Scientist: The target is a peptidoglycan-binding membrane protein from Actinomycetes: MLRRGSEGAEVVELELRLTQVGLYSRKAAGHYDEGVEDAVAAYQWQRGVQVAEHGVYDLVTRERLESETSQP

The starting binder is a nanobody, numbered sequentially along its chain: EVQLVESGGGVVQPGGSLRLSCAASGFTFSDYALYWYRQAAGIERELIASIFNPEVTYYVDSVKGRFTISRDNSENTMYLQMNSLRAEDTGLYYCAAAHKRRAVPYDENEIDYWGQGTLVTVSS

Here is the predicted structure of the unmutated complex.
Amino acid sequence: MLRRGSEGAEVVELELRLTQVGLYSRKAAGHYDEGVEDAVAAYQWQRGVQVAEHGVYDLVTRERLESETSQP
Amino acid sequence: EVQLVESGGGVVQPGGSLRLSCAASGFTFSDYALYWYRQAAGIERELIASIFNPEVTYYVDSVKGRFTISRDNSENTMYLQMNSLRAEDTGLYYCAAAHKRRAVPYDENEIDYWGQGTLVTVSS
């Protein structure tokens, strides 16, 4: 689970996968900031992913995003 | 009270351009994701573009490359630049707003506020 304030390689992977689906255009810096939070929330709305908190990269969201993207 | 007021609709020839505006009041604009929906005669209203921030946007395939959504948080206004317009783009264009972080399972049931719509007619 990744959320606002998370950092590191998993966040970089998230940013790159969000780029593949066209929801993120910033350089993947490995910081889960407001921009990453907005992109995750947009993905959840667009795909109809049922989540407890919009903008939090939970297991359900990760499984859906990984199913339609390539490992960067 | 909350208002979303669309403007900029009109009649245009195929291949032409229009710029729609949506002026918002009554809520903290930057906390909301913004959407353009379109409704052609006899068809259900459909999402065509959305914007969470200038770097997080979405377009349906039928408008991608021709339409550009943008927002100006200092003016509480969202825009839709529509280029290379086609007859099938004719319809009522609605702006809509929903809170970025509200935990709700539905797309349309998650919309908090709707505008009245502005008519775009693309005819020869």
């Amino acid at each position: 689970m990744l959320r606002r304030g998370s950092e590191g390689a998993e966040v970089v992977e998230l940013e790159l996968r969000l780029t593949q689906v066209g929801l993120y255009s910033r350089k993947a810096a490995g910081h889960y900031d407001e921009g990453v939070e907005d992109a995750v929330a947009a993905y959840q709305w667009q795909r109809g992913v049922q989540v407890a908190e919009h903008g939090v990269y939970d297991l359900v969201t990760r499984e859906r995003l990984e199913s339609e993207t390539s490992q960067p | 009270e909350v208002q979303l007021v669309e403007s900029g609709g009109g009649v245009v020839q195929p291949g032409g351009s229009l710029r729609l505006s949506c002026a918002a009041s009554g809520f903290t604009f930057s906390d909301y994701a913004l959407y353009w929906y379109r409704q052609a005669a006899g068809i259900e209203r459909e999402l065509i573009a959305s914007i969470f921030n200038p770097e997080v946007t979405y377009y349906v395939d039928s408008v991608k490359g021709r339409f550009t959504i943008s927002r100006d948080n200092s003016e509480n206004t969202m825009y839709l630049q529509m280029n290379s317009l086609r007859a099938e783009d004719t319809g009522l264009y609605y702006c809509a707003a929903a809170h970025k972080r509200r935990a709700v399972p539905y797309d349309e049931n998650e919309i908090d506020y709707w505008g009245q719509g502005t008519l775009v007619t693309v005819s020869s």

All structures and outcomes here are computed predictions, not measurements.

Does Y35H/F52I/R101Y sacrifice binding strength?

Colleague: Yes, predicted strength drops. In the starting binder, Phe52 rests against the target's helical residues Asp38, Ala41, Ala42 and Trp45. Binder Tyr35 also meets that tryptophan, and Arg101 forms a salt bridge with target Glu37. The variant has no reliable pose, perhaps because it gives up aromatic surface and a charge together.

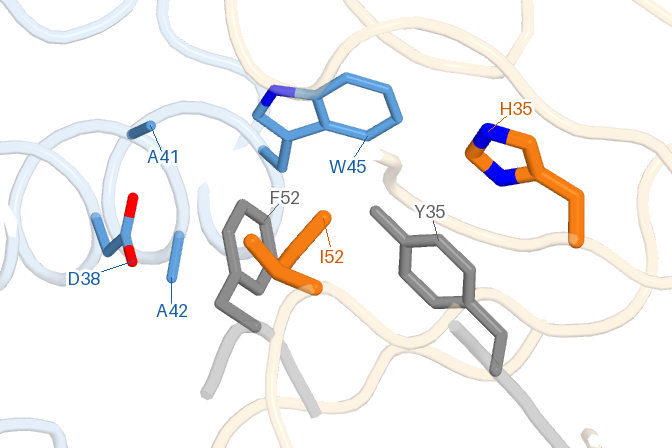
F52I and Y35H near target Asp38, Ala41, Ala42 and Trp45, with old side chains gray, new ones orange and target residues blue. Only one of the repeated predictions is pictured each time, with dashes for its possible hydrogen bonds; the text counts only contacts that most of the models share.

Scientist: Tag E55W/V56F/T57L as better, worse or a tie.

Colleague: Worse, by prediction. Binder Glu55 has a salt bridge to target Arg26 and a backbone hydrogen bond to Ser25, while binder Val56 lies against target Asp38 and Ala39. Two large rings may fit poorly here, though the new pose is uncertain.

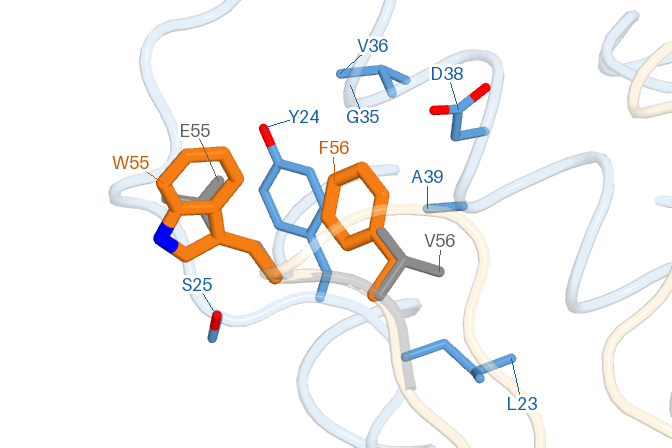
V56F and E55W overlaid on the earlier pose, near target Ser25, Asp38 and Ala39.

Scientist: Say whether E55Y/R101G/E110G raises binding.

Colleague: It doesn't; it lowers predicted binding. Neutral replacements cannot keep the salt bridges to target Arg26 and Glu37, and glycines may loosen the binder's CDR3 loop. No dependable pose emerges to check this.

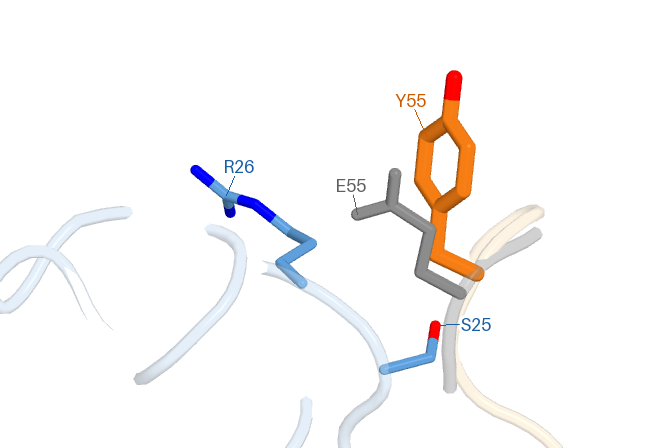
E55Y overlaid on the earlier pose, near target Ser25 and Arg26.

Scientist: Characterise the effect of F52N/K100R/R102Y/E110W.

Colleague: Unfavourable: modelled binding suffers. Arginine could in principle keep binder Lys100's salt bridge to target Asp38, but asparagine lacks Phe52's broad hydrophobic face. With the pose unresolved, that is only a possible cause.

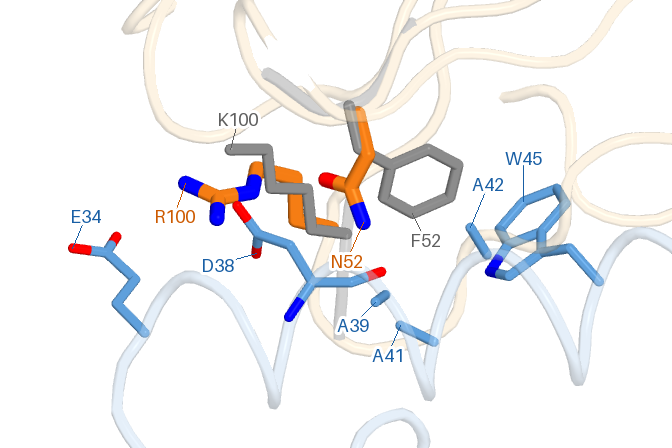
F52N and K100R overlaid on the earlier pose, near target Asp38, Ala42 and Trp45.

Scientist: Should E55W/R101E/R102H bind worse than the incumbent, our best design so far?

Colleague: Yes, it is expected to bind worse. It removes the binder's charge partner for target Arg26 and puts an acid where Arg101 pairs with target Glu37. Repulsion is plausible, but the variant cannot be placed reliably.

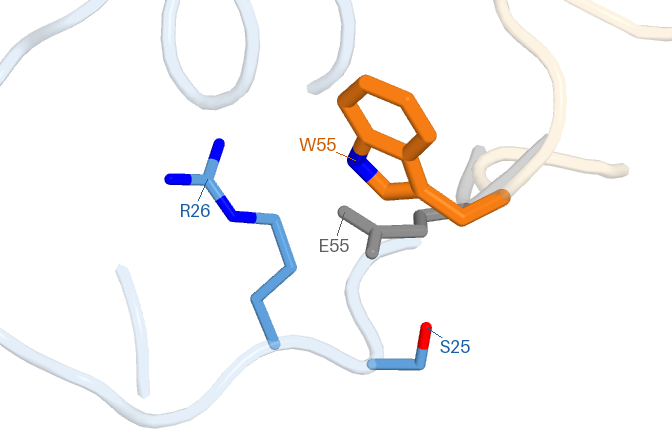
E55W overlaid on the earlier pose, near target Ser25 and Arg26.

Scientist: I'm deciding whether to order Y35V/A103N/E110W. Does it bind better or worse?

Colleague: Neither, it is predicted to be about the same. Binder Val35 still meets target Trp45, and position 103 stays peripheral. Unlike Glu110, binder Trp110 lies against target Trp45 and His54, yet there is no net gain. The starting design remains the incumbent.

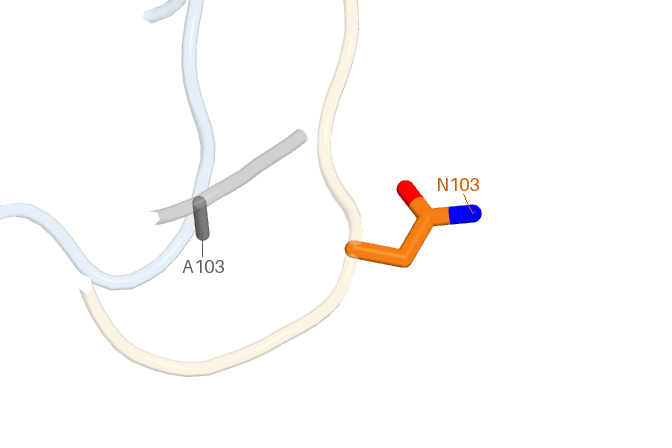
A103N, with the old binder overlaid on the new pose and no target residue close enough to draw.

Scientist: Does E55L/Y58N/R102K/V104H sacrifice binding strength?

Colleague: No, predicted strength improves, and this becomes the incumbent. The pose shifts. Binder Leu55 trades glutamate's polar contacts for packing against target Tyr24, and position 58 moves from target Gln46 to Trp45. Binder Val56 gains both those residues, while Lys100 loses its packing against target Asp38. Binder Lys102 and His104 make little contact. A more hydrophobic fit may explain the gain, but no mutation is isolated.

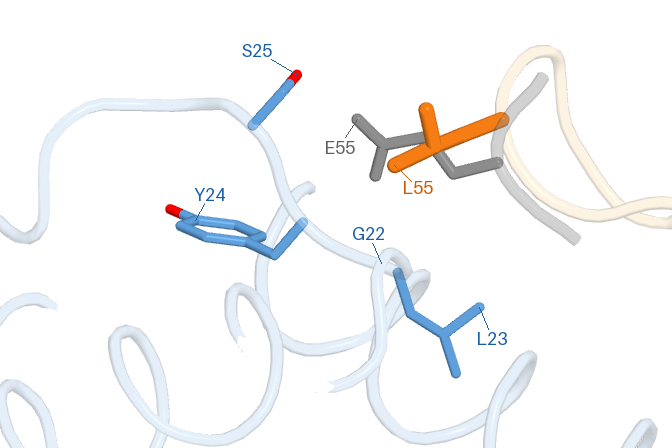
E55L near target Leu23, Tyr24 and Ser25, with the old binder overlaid on the new pose.

Scientist: Tag L55E/H104P/P105L as better, worse or a tie.

Colleague: Worse in the prediction, with no trustworthy pose. Restoring glutamate puts a charge where binder Leu55 meets target Tyr24. Moving the proline may also reshape CDR3 where Pro105 touches target Trp45.

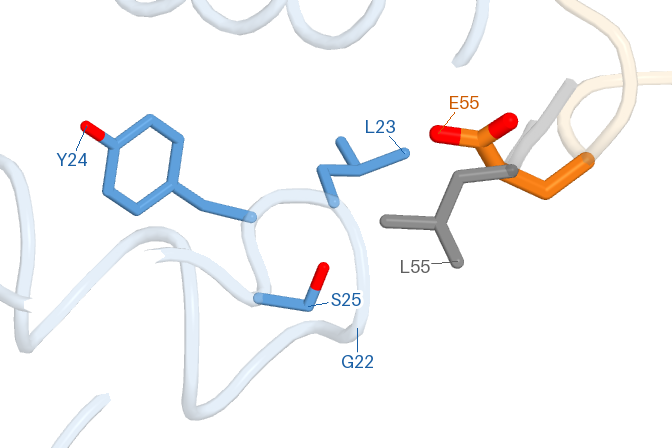
L55E near target Gly22, Leu23, Tyr24 and Ser25.

Scientist: Say whether I51P/N58S/P105V raises binding.

Colleague: It doesn't; computed binding falls sharply. Binder Asn58 and Pro105 lie against target Trp45, which Ile51 only grazes. The new contacts are uncertain, but proline at 51 removes a backbone hydrogen-bond donor and could distort the strand leading into binder Phe52.

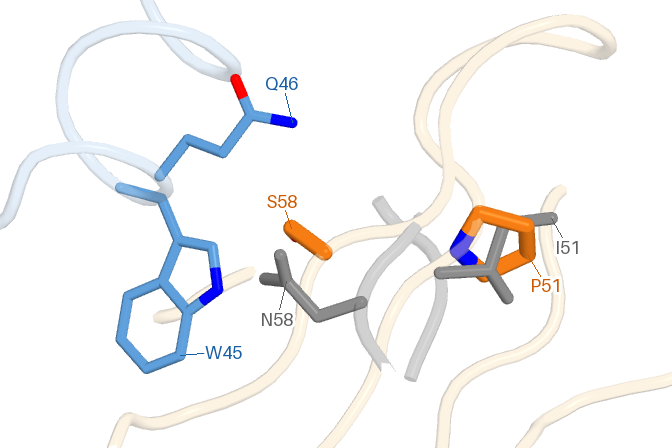
N58S and I51P near target Trp45 and Gln46.

Scientist: Characterise the effect of V56A/P105V/Y106N.

Colleague: Strongly favourable: predicted binding improves greatly, and all three mutations carry forward. Binder Val56 touches target Leu23, Ala42, Trp45 and Gln46, whereas Ala56 keeps only Trp45. Binder Val105 packs against target Trp45 and Gln46 and makes a backbone-to-backbone hydrogen bond with Trp45. Binder position 106 makes no lasting contact either way.

Elsewhere, binder Ala33 reaches target Trp45, and binder His104 gains a backbone hydrogen bond to it, plus contact with target Gly48. A smaller side chain at 56 and a backbone freed from proline may together let the loops settle around the tryptophan.

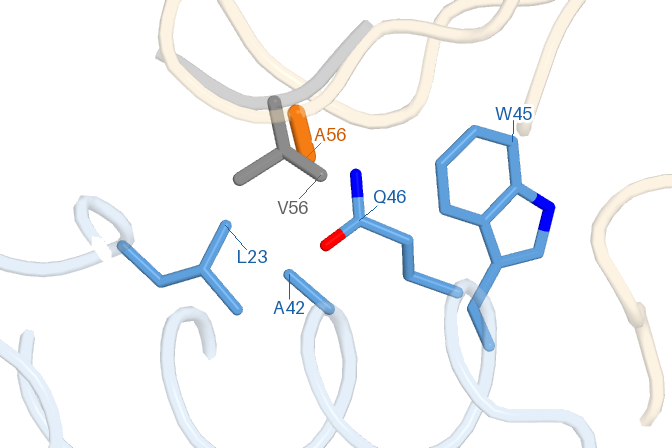
V56A near target Leu23, Ala42, Trp45 and Gln46.

Scientist: Should Y35I/F52L/K102L bind worse than the incumbent?

Colleague: Yes, it is predicted to be far worse, with no clear pose. In the incumbent, Tyr35 hydrogen-bonds to target Trp45, and binder Phe52 covers target Ala41, Ala42 and Trp45. The replacements stay hydrophobic but lack the hydroxyl and flat rings, which may be the cost.

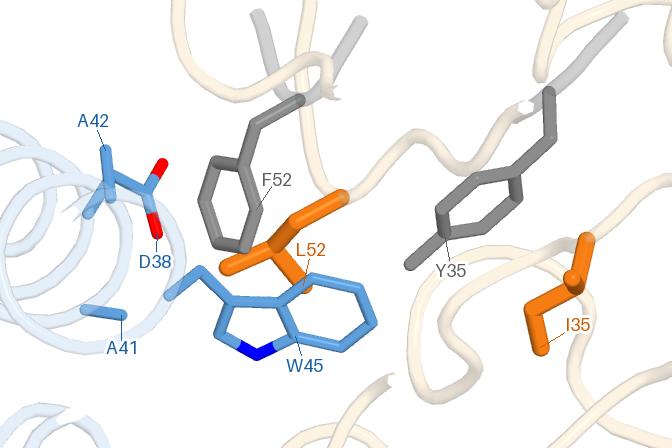
F52L and Y35I near target Ala41, Ala42 and Trp45.

Scientist: I'm considering ordering F52L/R101N/A103N/H104F. Better or worse?

Colleague: Much worse; modelled binding drops steeply. The Phe52 ring goes again. Binder Arg101 and His104 make backbone hydrogen bonds to target His54 and Trp45 respectively, and new side chains might disturb that loop. An unsettled pose leaves the cause open.

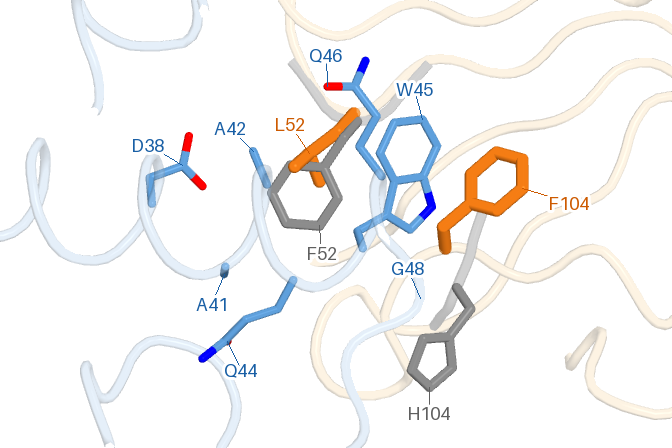
H104F and F52L overlaid on the earlier pose, near target Ala42, Trp45 and Gly48.

Scientist: Does Y35M/F52V/L55K sacrifice binding strength?

Colleague: Yes, a great deal of predicted strength is lost. The binder gives up both rings beside target Trp45 and gains a charge where Leu55 meets target Leu23 and Tyr24. Poorer hydrophobic packing seems likely, although no reliable pose shows it.

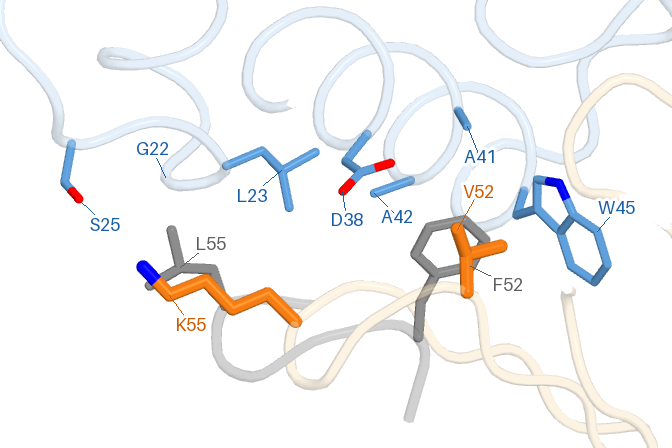
F52V and L55K near target Leu23, Ala41, Ala42 and Trp45.

Scientist: Tag F29I/H104Q/E110A as better, worse or a tie.

Colleague: Better, by prediction, making it the incumbent. Binder Gln104 keeps the backbone hydrogen bond to target Trp45 but loses histidine's contact with Gly48. Binder positions 29 and 110 have no stable target contact before or after, so the contacts don't explain this gain.

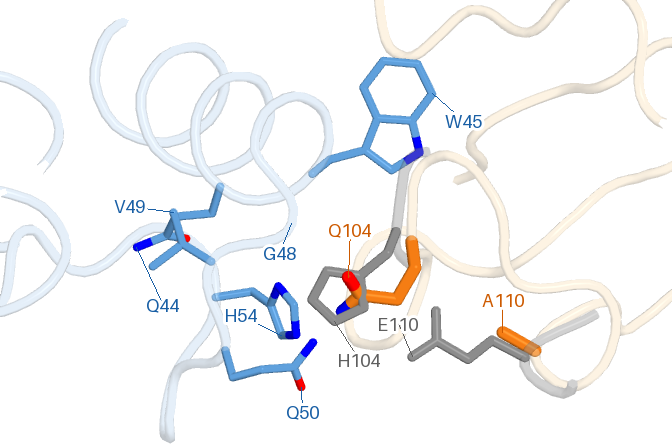
H104Q and E110A with target Trp45, Gly48, Gln50 and His54.

Scientist: Say whether N53I/A56W/R101Y raises binding.

Colleague: It doesn't; expected binding is far lower, and the pose is uncertain. Isoleucine's side chain cannot replace binder Asn53's hydrogen bond to target Asp38. Tryptophan may also crowd the spot where binder Ala56 meets target Trp45.

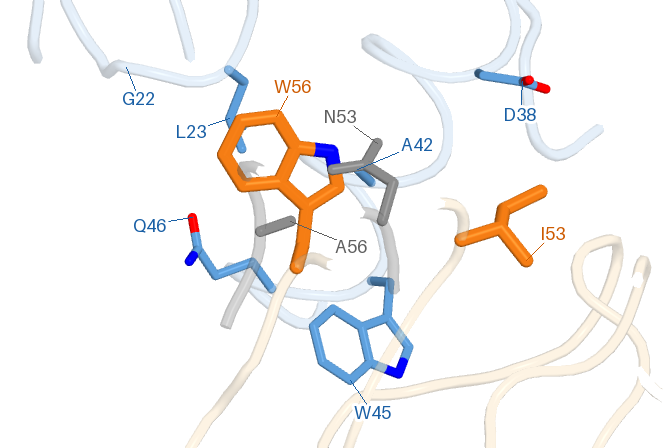
A56W and N53I near target Leu23, Asp38, Trp45 and Gln46.

Scientist: Characterise the effect of F52Y/N53R/L55Y.

Colleague: Very unfavourable: predicted binding suffers badly. Binder Tyr52 keeps the ring's packing and adds a hydrogen bond to target Asp38, with which binder Arg53 forms a salt bridge. Binder Tyr55 keeps target Leu23, loses Tyr24 and gains a backbone hydrogen bond to Gln46.

Around target Trp45, binder Ser50 gains a hydrogen bond, Tyr35 trades its bond for packing, and Ala56 loses contact. Binder Thr57 also loses its backbone hydrogen bond to target Gln46. The new polar contacts may not repay this rearrangement or the cost of shedding water.

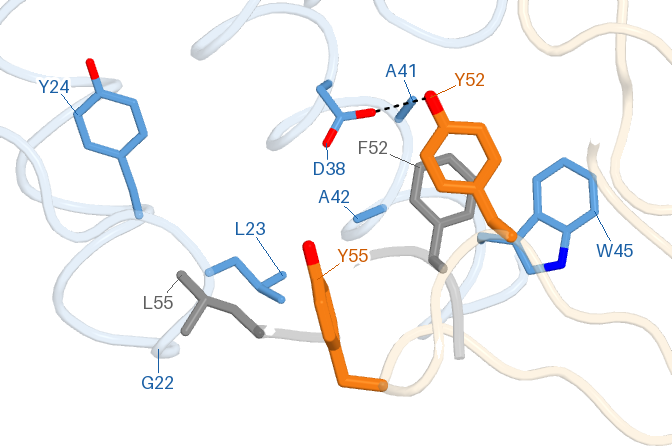
F52Y and L55Y near target Leu23, Tyr24, Asp38 and Trp45.

Scientist: Should Y35R/F52L/T57L bind worse than the incumbent?

Colleague: Yes, far worse in the prediction. Binder Tyr35 and Phe52 both engage target Trp45, and a flexible cation and a leucine may be poor substitutes. Without a dependable pose, the fate of binder Thr57's backbone bond to target Gln46 is unknown.

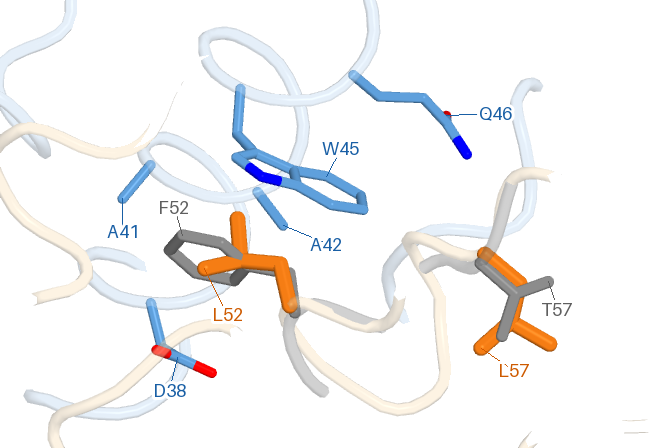
F52L and T57L overlaid on the earlier pose, near target Ala42, Trp45 and Gln46.

Scientist: Before I order N58Y/V105Q/D107N, does it bind better or worse?

Colleague: Neither; predicted binding is about the same, so the incumbent stays. Binder Gln105 lies against target Trp45 as valine does. Binder position 58 goes from grazing that residue to no lasting contact, and 107 has none either way, which may explain the tolerance.

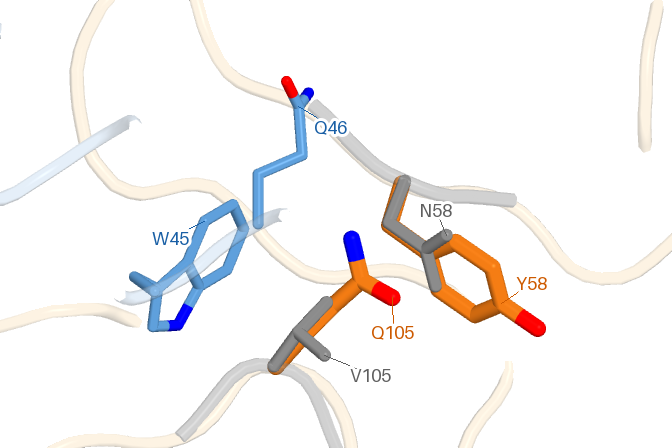
V105Q and N58Y with target Trp45 and Gln46.

Scientist: Does S50M/R101K/Q104E sacrifice binding strength?

Colleague: Yes, computed strength falls. Binder Met50 touches target Trp45 as serine does, binder Lys101 gains a salt bridge to target Glu37, and binder Asn58 gains a hydrogen bond to target Gln46. However, binder Glu104 loses the backbone hydrogen bond to target Trp45, which may outweigh those additions.

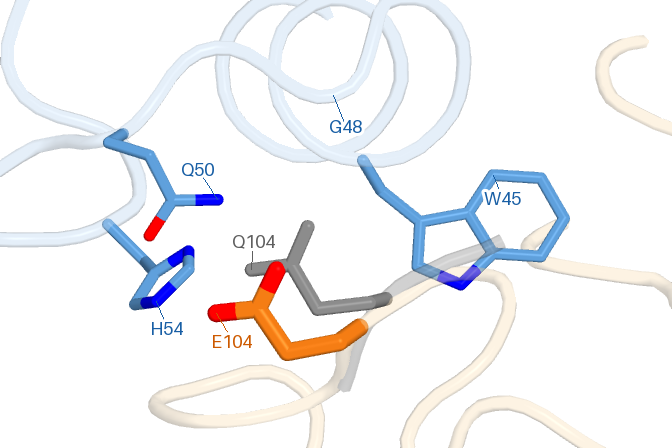
Q104E near target Trp45, Gly48, Gln50 and His54.

Scientist: Which design is best overall?

Colleague: The one combining F29I/E55L/V56A/Y58N/R102K/V104Q/P105V/Y106N/E110A. It has a confidently modelled interface and is predicted to bind far better than the start.

Its sequence is: EVQLVESGGGVVQPGGSLRLSCAASGFTISDYALYWYRQAAGIERELIASIFNPLATNYVDSVKGRFTISRDNSENTMYLQMNSLRAEDTGLYYCAAAHKRKAQVNDENAIDYWGQGTLVTVSS

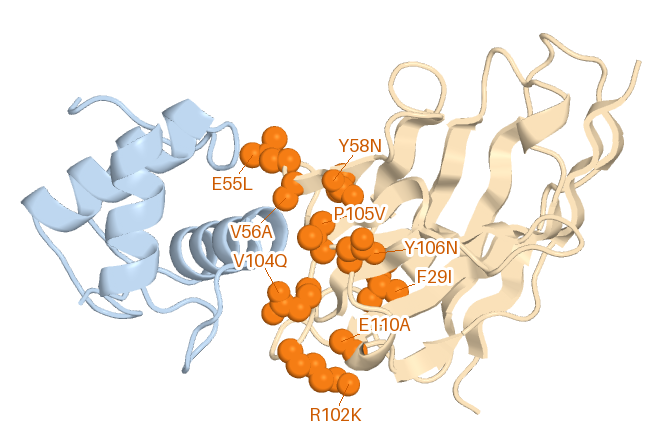
The final complex, with the target pale blue, the binder pale orange and side chains that differ from the start as orange spheres.

Scientist: What does this target want from a binder?

Colleague: The predictions favour surrounding target Trp45. The binder packs against it with small side chains at Ala33, Ser50 and Ala56, and with Val105, where glutamine also seems tolerated. Binder Tyr35 adds a hydrogen bond, and Gln104 a backbone hydrogen bond. Binder Phe52 spans that tryptophan and target Ala41 and Ala42. Every variant replacing this phenylalanine fares worse, though none changes it alone.

Around that core, they favour an aliphatic binder Leu55 against target Leu23 and Tyr24, a neutral polar Asn53 and positive Lys100 facing target Asp38, and a backbone hydrogen bond from binder Thr57 to target Gln46.

They disfavour variants with charged or aromatic residues at binder position 55, large rings at 56, proline at 51 or 104, or replacements for Asn53 or Arg101, although Arg101's slight final contact doesn't explain its part. These are inferences from grouped mutations, but they suggest avoiding extra salt bridges that come at the expense of the fit around target Trp45.